# A minibinder against a type VI secretion FHA domain-containing protein

The binder covered a patch of helices and loops on the type VI secretion system FHA domain-containing protein of Pseudomonadaceae, where exposed hydrophobic side chains lay among charged ones. The 93-residue minibinder met this surface mainly with helix 2, the following loop and helix 3. Every structure and binding effect here was computed rather than measured.

Target sequence: MKVDPAGAEAQMEAIRRTYRCLVEGLVDVLRTLDNLKGEFRMAQTMIQPVQNNPLKFAPNVDEAMLLLLRRDNQAFMAPDRAVADSFEDLKAHQLAVMAGVQAAIRHLLARFEPAALEARFGKPAGLSGLLPGARQAQNWDSFTELYAKILREAEDDFQELFGREFSRAYEEHSARLRRS

Starting binder: MEGFIRRAEALDRIVQRLLAGVEAALASGLLGGEEKAQARADRRRLWQLRKAAFYYRYLGENVDLDPEFDEAYARRSLDRFQREVEEAAREIQ

Co-folded model of the target and the binder:
């Protein structure tokens, strides 16, 4: 059974509106992801010589739609490839965040390793160092100061707490997941 | 298309100068909490404008790969982008 011309036109317009909504949402999510990478001073998406993804680089939804609907435009990815590439980025991001968090936690815990703390704190000096418990009292005071410092860093700037270890692990894992 | 590419490059230079200023302000340690939040938002906006400038340059450099290329439309789009860059310059300065 064939759909009459008026019904076919209405159906195609509804599909076009839905497609625009999907493209707009995907462009927005990809932009948010790219901004997050900038916040952590990670490598952000850069233009390639050919076959760029219009969903990542078009300045707005109208330009993205134009590039996605245009046939035989070899400067950019085909629409189905652009969508697939976008979702591969989003999936890689989800997994790379976990690697970054893990590395950041390991880095933070390493700062509290007992031998590293003792080397940092040093030994009690003078006659007070001869008292029972002097080393433990100094270590506790020094630990309390270190903890307060780390707490202030975490409150002031999320990137300062995570530092380069998060970014390094994130980028390494993300690149591994995207290697073709 | 040479004029098109030169316009995109000129706009990118403006955006890069604005970005450098915002980065310097963030690195100064002189910004308070609200000012720091605004500077970070400005950096995000300017980064997106820089990507748009790359897009227009790329578009101009690769017109031969797009048999349906509409130069008149592309120039109108670039005009609108130029106005966005000029607005950012006024608001972020």
């Amino acid at each position: 059974m064939k759909v009459d011309p008026a019904g076919a036109e209405a159906q195609m317009e509804a599909i076009r509106r839905t497609y625009r909504c999907l493209v707009e949402g995907l462009v927005d999510v990809l932009r948010t992801l790219d901004n997050l990478k900038g916040e952590f001073r990670m490598a952000q998406t850069m233009i390639q010589p050919v076959q760029n993804n219009p969903l990542k680089f078009a300045p707005n939804v109208d330009e993205a739609m134009l590039l996605l609907l245009r046939r035989d435009n070899q400067a950019f990815m085909a629409p189905d490839r652009a969508v697939a590439d976008s979702f591969e980025d989003l999936k890689a991001h989800q997994l790379a965040v976990m690697a970054g968090v893990q590395a950041a936690i390991r880095h933070l815990l390493a700062r509290f390793e007992p031998a590293a703390l003792e080397a940092r704190f040093g030994k009690p000096a003078g006659l007070s160092g001869l008292l029972p418990g002097a080393r433990q009292a100094q270590n506790w005071d020094s630990f309390t100061e270190l903890y307060a410092k780390i707490l202030r860093e975490a409150e002031d700037d999320f990137q300062e707490l995570f530092g380069r270890e998060f970014s390094r692990a994130y980028e390494e894992h993300s690149a591994r997941l995207r290697r073709s | 298309m040479e004029g098109f590419i030169r316009r995109a490059e000129a706009l990118d230079r403006i955006v890069q100068r604005l970005l450098a200023g915002v980065e310097a302000a963030l690195a100064s340690g002189l910004l308070g909490g609200e000012e720091k939040a605004q500077a970070r938002a400005d950096r995000r906006r300017l980064w997106q404008l820089r990507k748009a400038a790359f897009y227009y340059r790329y578009l101009g450099e690769n017109v031969d790969l797009d048999p349906e290329f509409d130069e008149a439309y592309a120039r109108r789009s670039l005009d609108r982008f130029q106005r966005e860059v000029e607005e950012a310059a006024r608001e972020i300065q």

The starting design served as the current lead until a variant outranked it. Residues belong to the binder unless assigned to the target.

## Helix 2 and the following loop

Trial 1 combined Y56E and Y58F in helix 2. Y56 rested on target P59, while Y58 lay against target I47 and F76 and hydrogen-bonded to target N52 and the backbone of target P49 and A75. The predicted call: far worse. No reliable pose emerged, so the contacts could not explain why, though glutamate seemed a poor partner for a proline ring.

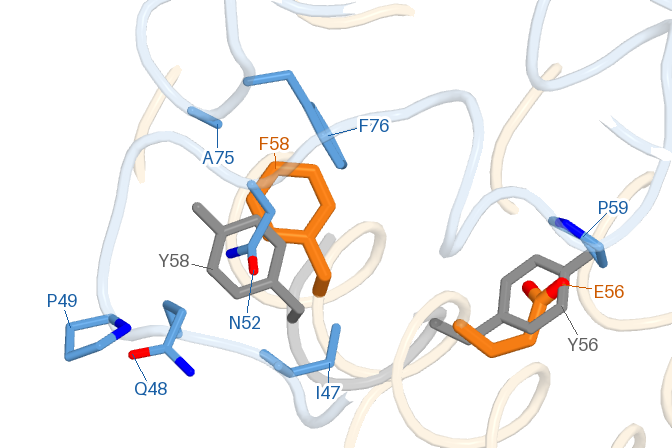
Y58F and Y56E laid onto the earlier pose near target I47, P49, N52 and P59, with old side chains gray, new ones orange and target residues blue. The close-ups each come from a single predicted structure, whose polar contacts are dashed; the text goes by what most predictions agree on, which may be fewer bonds.

Trial 2 made D66Q and P67K in the loop, where D66 formed a salt bridge with target R70 and a hydrogen bond with target N73, and P67 touched target D72. Predicted affinity stood below the current lead's. Neither replacement held a contact, and L65 lost its backbone hydrogen bond to target Q74, suggesting a loosened loop.

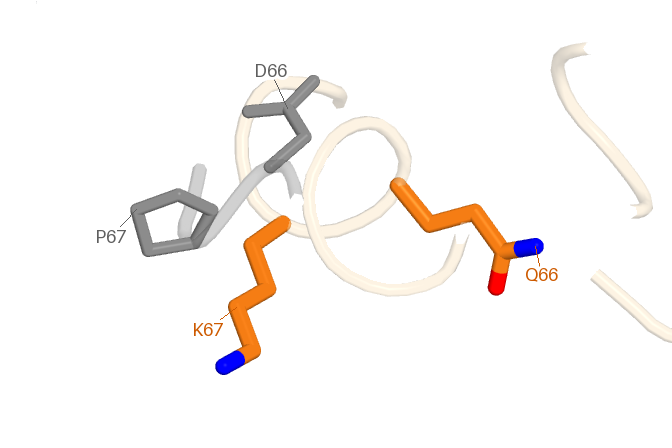
D66Q and P67K, with the old binder laid onto the new pose.

Trial 3 paired L65E with S77D. L65, ending helix 2, lay against target Q74 and A75; S77, in helix 3, hydrogen-bonded to target E63. Set against the current lead, the variant was a weaker predicted binder. E65 kept only the contact with target A75, and D77 put negative charge beside target E63. Either could have hurt.

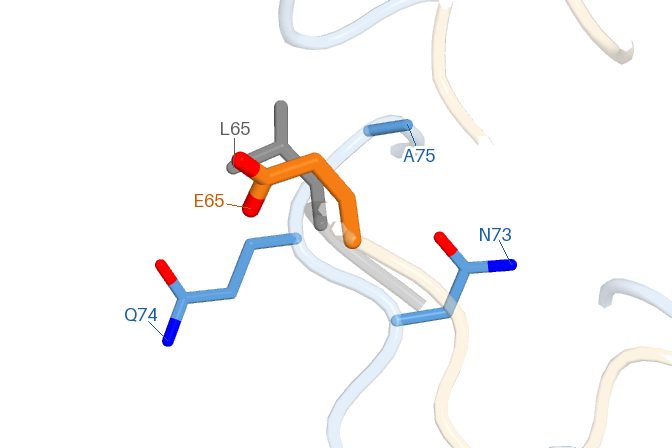
L65E beside target N73, Q74 and A75.

Trial 4 introduced R44Y and Y55E in helix 2. R44 formed a salt bridge with target E39; Y55 nestled among target F57, A58, P59, L67 and F76 and hydrogen-bonded to target E63. Together the mutations severely impaired predicted binding. The pose was uncertain, but a carboxylate would plausibly suit that largely hydrophobic pocket badly.

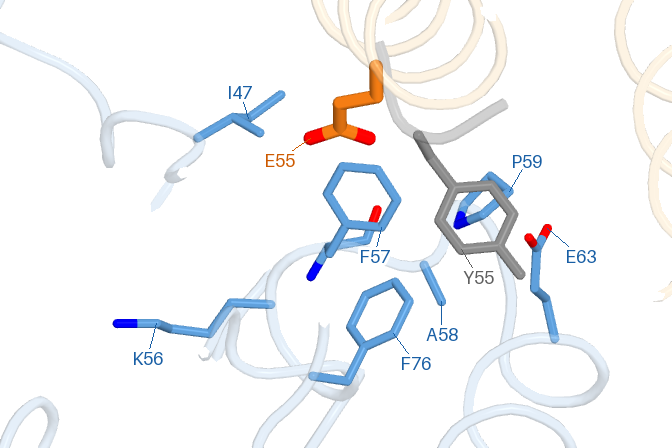
Y55E among target F57, A58, P59, E63 and F76.

Trial 5 tried W47H with Y58F. W47, in helix 2, touched target Q44 and hydrogen-bonded to target D34; Y58 engaged the target loops. Adding the pair was expected to leave binding about the same. H47 hydrogen-bonded to both its partners, while F58 kept most of the packing without the hydrogen bonds. The hydroxyl looked dispensable, casting suspicion on Y56E in trial 1, unless H47 compensated here.

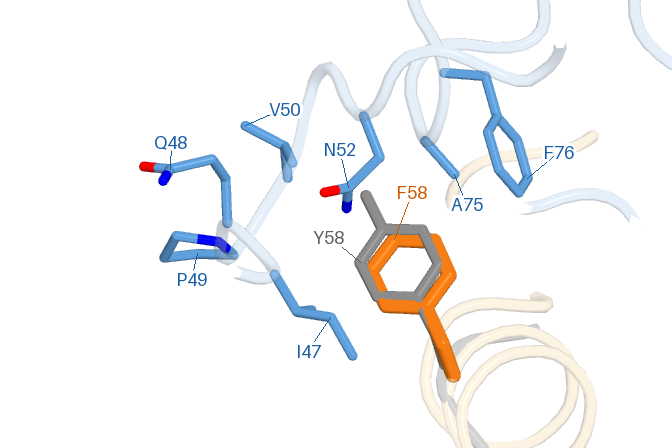
Y58F near target I47, P49, N52, A75 and F76.

## Around target E63 and the polar flanks

Trial 6 combined Y55M in the pocket with Y73R in helix 3, where Y73 hydrogen-bonded to target E63 and leaned on target L66. With both, the design likely ranked far below the current lead. R73 made a salt bridge with target E63, but M55 missed target F57, A58 and F76. Methionine probably could not replace the broad aromatic ring.

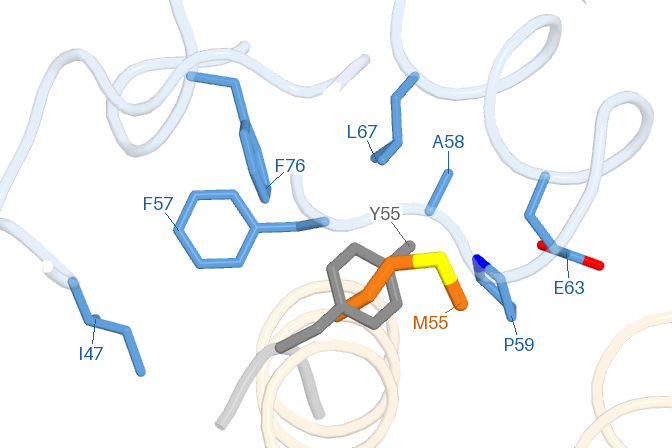
Y55M among target F57, P59, E63, L67 and F76.

Trial 7 made D66N and R80Q. D66 paired with target R70, whereas R80 in helix 3 had no persistent partner. The computed verdict was much worse. N66 retained only a hydrogen bond to target R70, and L65 again lost its backbone bond, hinting that the charge helped seat the loop.

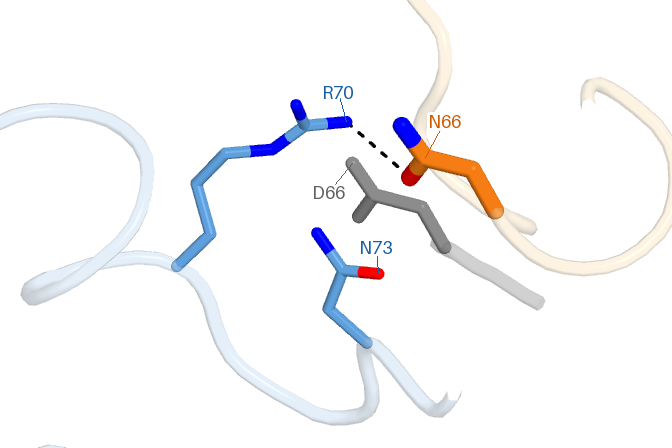
D66N with target R70 and N73.

Trial 8 brought Q48R and N62M into helix 2. Q48 hydrogen-bonded to target R31 and N35; N62 grazed target P49 and A75. Modelled affinity fell far below the current lead's. R48 sat against target R31 and the binder shifted, plausibly through repulsion between the arginines.

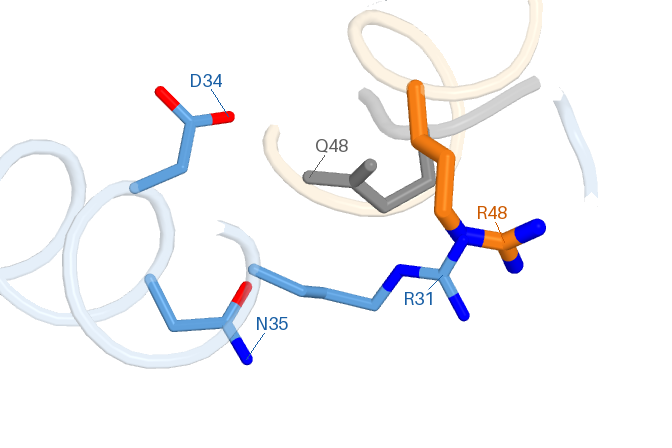
Q48R facing target R31, D34 and N35.

Trial 9 combined L59R and E87R. L59, in helix 2, only brushed target F76, and E87, in helix 3, held no contact. The variant was a stronger predicted binder than the current lead and replaced it, carrying both mutations forward. R59 formed a salt bridge with target E63 and lay along target L67 and F76, while R87 remained unengaged. Arginine's long stem and charged tip seemed to suit this mixed surface, although neither mutation was tested alone.

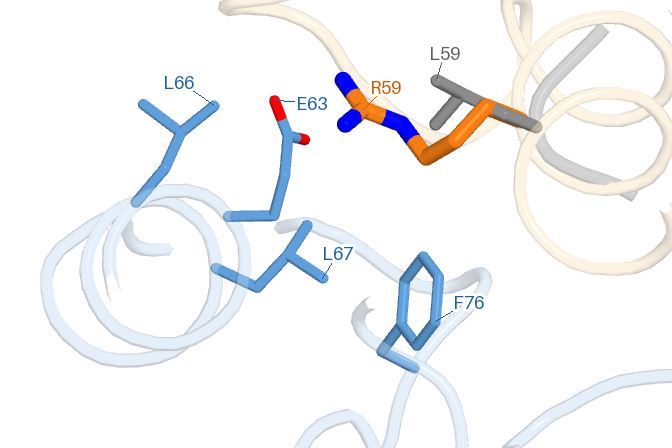
L59R near target E63, L66, L67 and F76.

Trial 10 made K36N and S77R. K36, in helix 2, skimmed target D156 and D157; S77 hydrogen-bonded to target E63. Introduced together, they greatly impaired modelled binding. R77 reached target N60 and E63, but Y73 lost its hydrogen bond to that glutamate, and R40 its salt bridge to target D157. The new contacts may have displaced better ones.

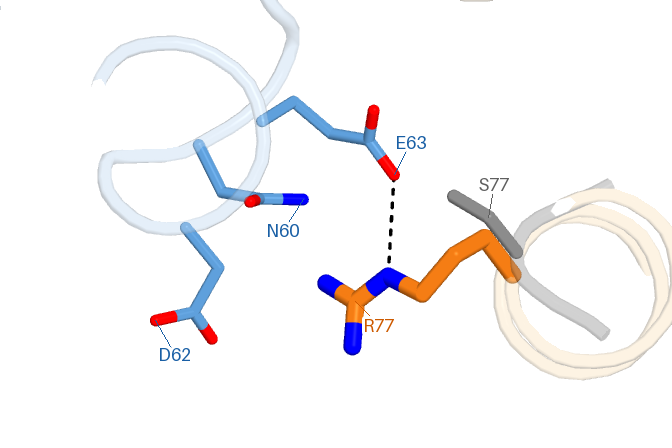
S77R beside target N60, D62 and E63.

Trial 11 changed the same two acid-facing positions with K36S and S77D. Adding these was expected to make binding much weaker. S36 found no partner, R40 again lost target D157, and D77 probably repelled target E63, as in trial 3.

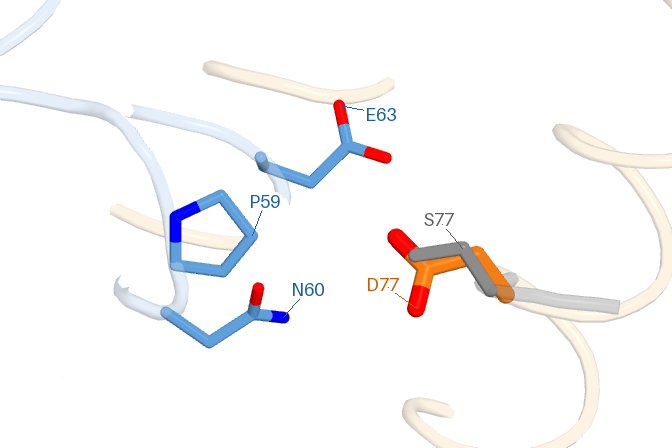
S77D beside target P59, N60 and E63.

Trial 12 placed R40Q and K51F in helix 2. R40 paired with target D157; K51 paired with target D34 and hydrogen-bonded to the backbone of target K56. With these, the design likely ranked well below the current lead. Both salt bridges vanished, and F51 merely leaned on target Q44, apparently a poor exchange on so polar a surface.

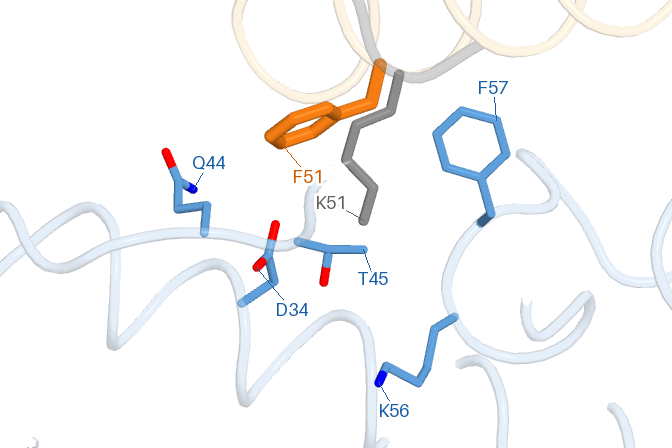
K51F near target D34, Q44 and K56.

## The target loops and neighbouring helices

Trial 13 combined Y58L and P67R. Y58 now contacted target N52, A75 and F76, and P67 touched target D72. Against the current lead, this was a weaker binder in the model. R67 gained a salt bridge to target D72, but L58 lost the hydrogen bonds and target A75. The ring's reach or the proline's stiffness may have mattered more.

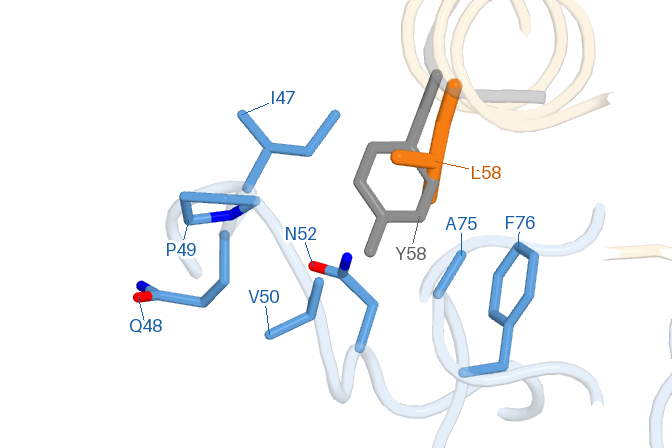
Y58L among target P49, N52, A75 and F76.

Trial 14 made R43Y and L65N. R43, in helix 2, paired with target E39, and L65 lay against target Q74 and A75. The mutations sharply impaired predicted binding. Without a dependable pose, the cause remained open.

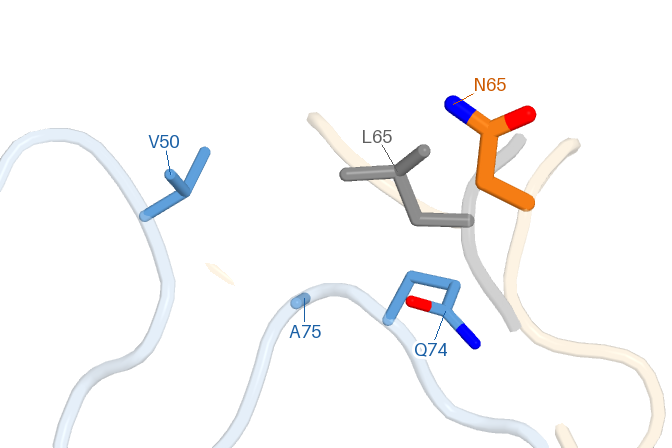
L65N laid onto the earlier pose near target V50, Q74 and A75.

Trial 15 paired W47T with E68W. W47 touched target Q44, while E68 in the loop held target R70 through a salt bridge and a backbone hydrogen bond. Adding both was expected to weaken binding. T47 scarcely reached target Q44, and W68 kept the backbone bond without the charge pairing. Either loss might have been responsible.

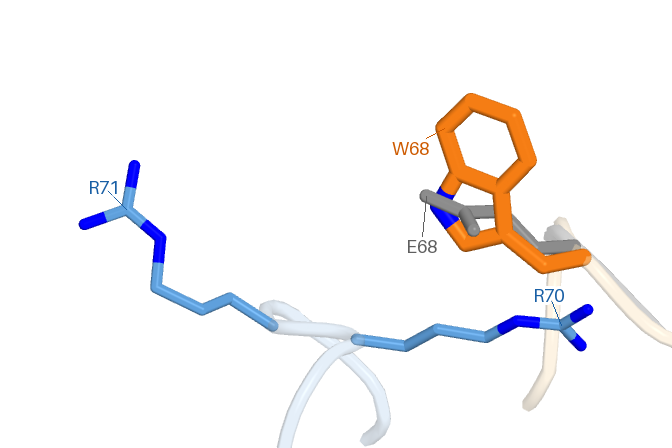
E68W with target R70 and R71.

Trial 16 introduced R59K and N62V. R59 spanned target E63, L67 and F76, and N62 rested on target A75. The prediction came out far worse. K59 preserved the salt bridge but not the packing, and V62 made no lasting contact. Charge alone may not have sufficed at position 59, though valine could also have disturbed the helix.

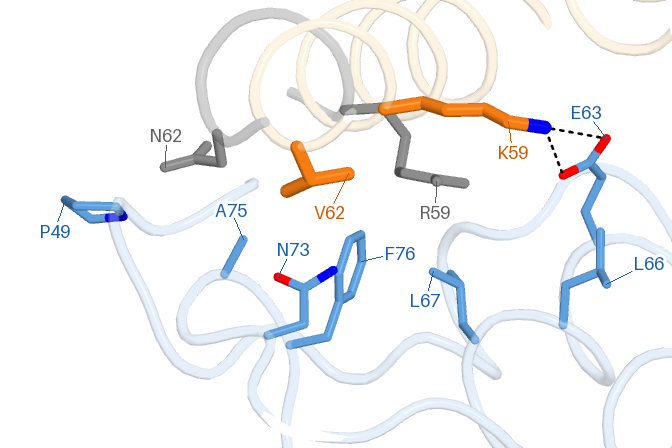
R59K and N62V near target E63, L67, A75 and F76.

Trial 17 made R44Q and Y56V. R44 lay against target N35 and paired with target E39; Y56 covered target P59. Computed affinity stood far below the current lead's. No trustworthy pose was available to explain this, just as when these positions changed in trials 1 and 4.

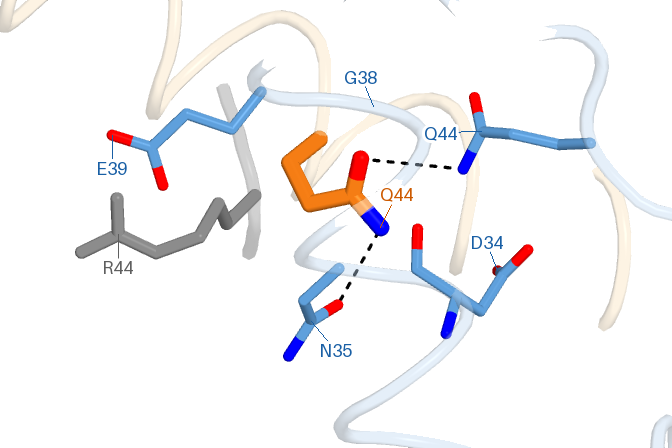
R44Q near target N35, G38 and E39.

Trial 18 combined F54D and Y73W. F54, in helix 2, rested on target I47, and Y73 contacted target E63 and L66. The variant was a stronger predicted binder than the current lead, and both mutations were kept. W73 retained the hydrogen bond to target E63 and lay across target D62 and L66, while D54 hardly reached target I47. W47 also moved onto target N35 and E39. The indole plausibly offered broader packing while still donating a hydrogen bond, but its contribution was not isolated.

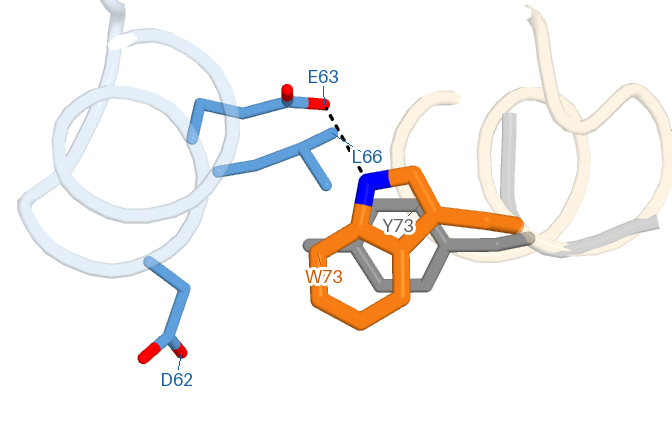
Y73W beside target D62, E63 and L66.

## The interface as a whole

The best design carried F54D, L59R, Y73W and E87R. It ranked far above the start in predicted binding, with a confidently modelled interface.

Final binder: MEGFIRRAEALDRIVQRLLAGVEAALASGLLGGEEKAQARADRRRLWQLRKAADYYRYRGENVDLDPEFDEAWARRSLDRFQREVERAAREIQ

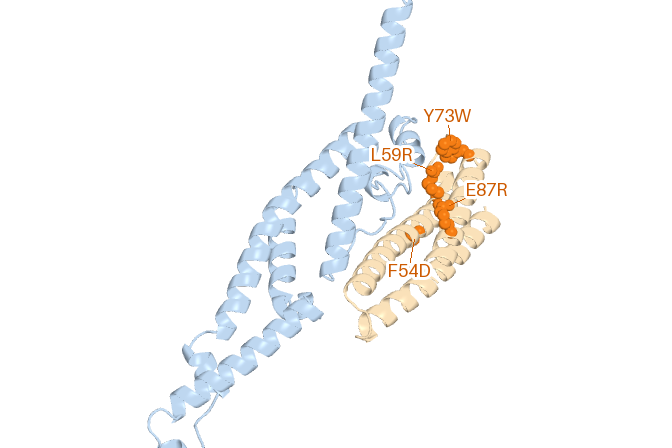
The final complex, with the target pale blue, the binder pale orange and side chains that differ from the start as orange spheres.

Because mutations came in pairs, the preferences at individual positions remained inferences. The predictions favored an aromatic centre on helix 2: Y55 in the hydrophobic pocket, Y56 over target P59, and a tyrosine or phenylalanine at 58. Around target E63, they favored arginine at 59, tryptophan at 73 and a small, neutral serine at 77.

On the flanks, they favored R43 and R44 opposite target E39, K51 opposite target D34, neutral Q48 beside target R31, and L65 followed by a loop retaining P67 and acidic D66 and E68 near target R70. They argued against acids in the pocket or beside target E63, positive charge next to target R31, and giving up established packing for an extra salt bridge.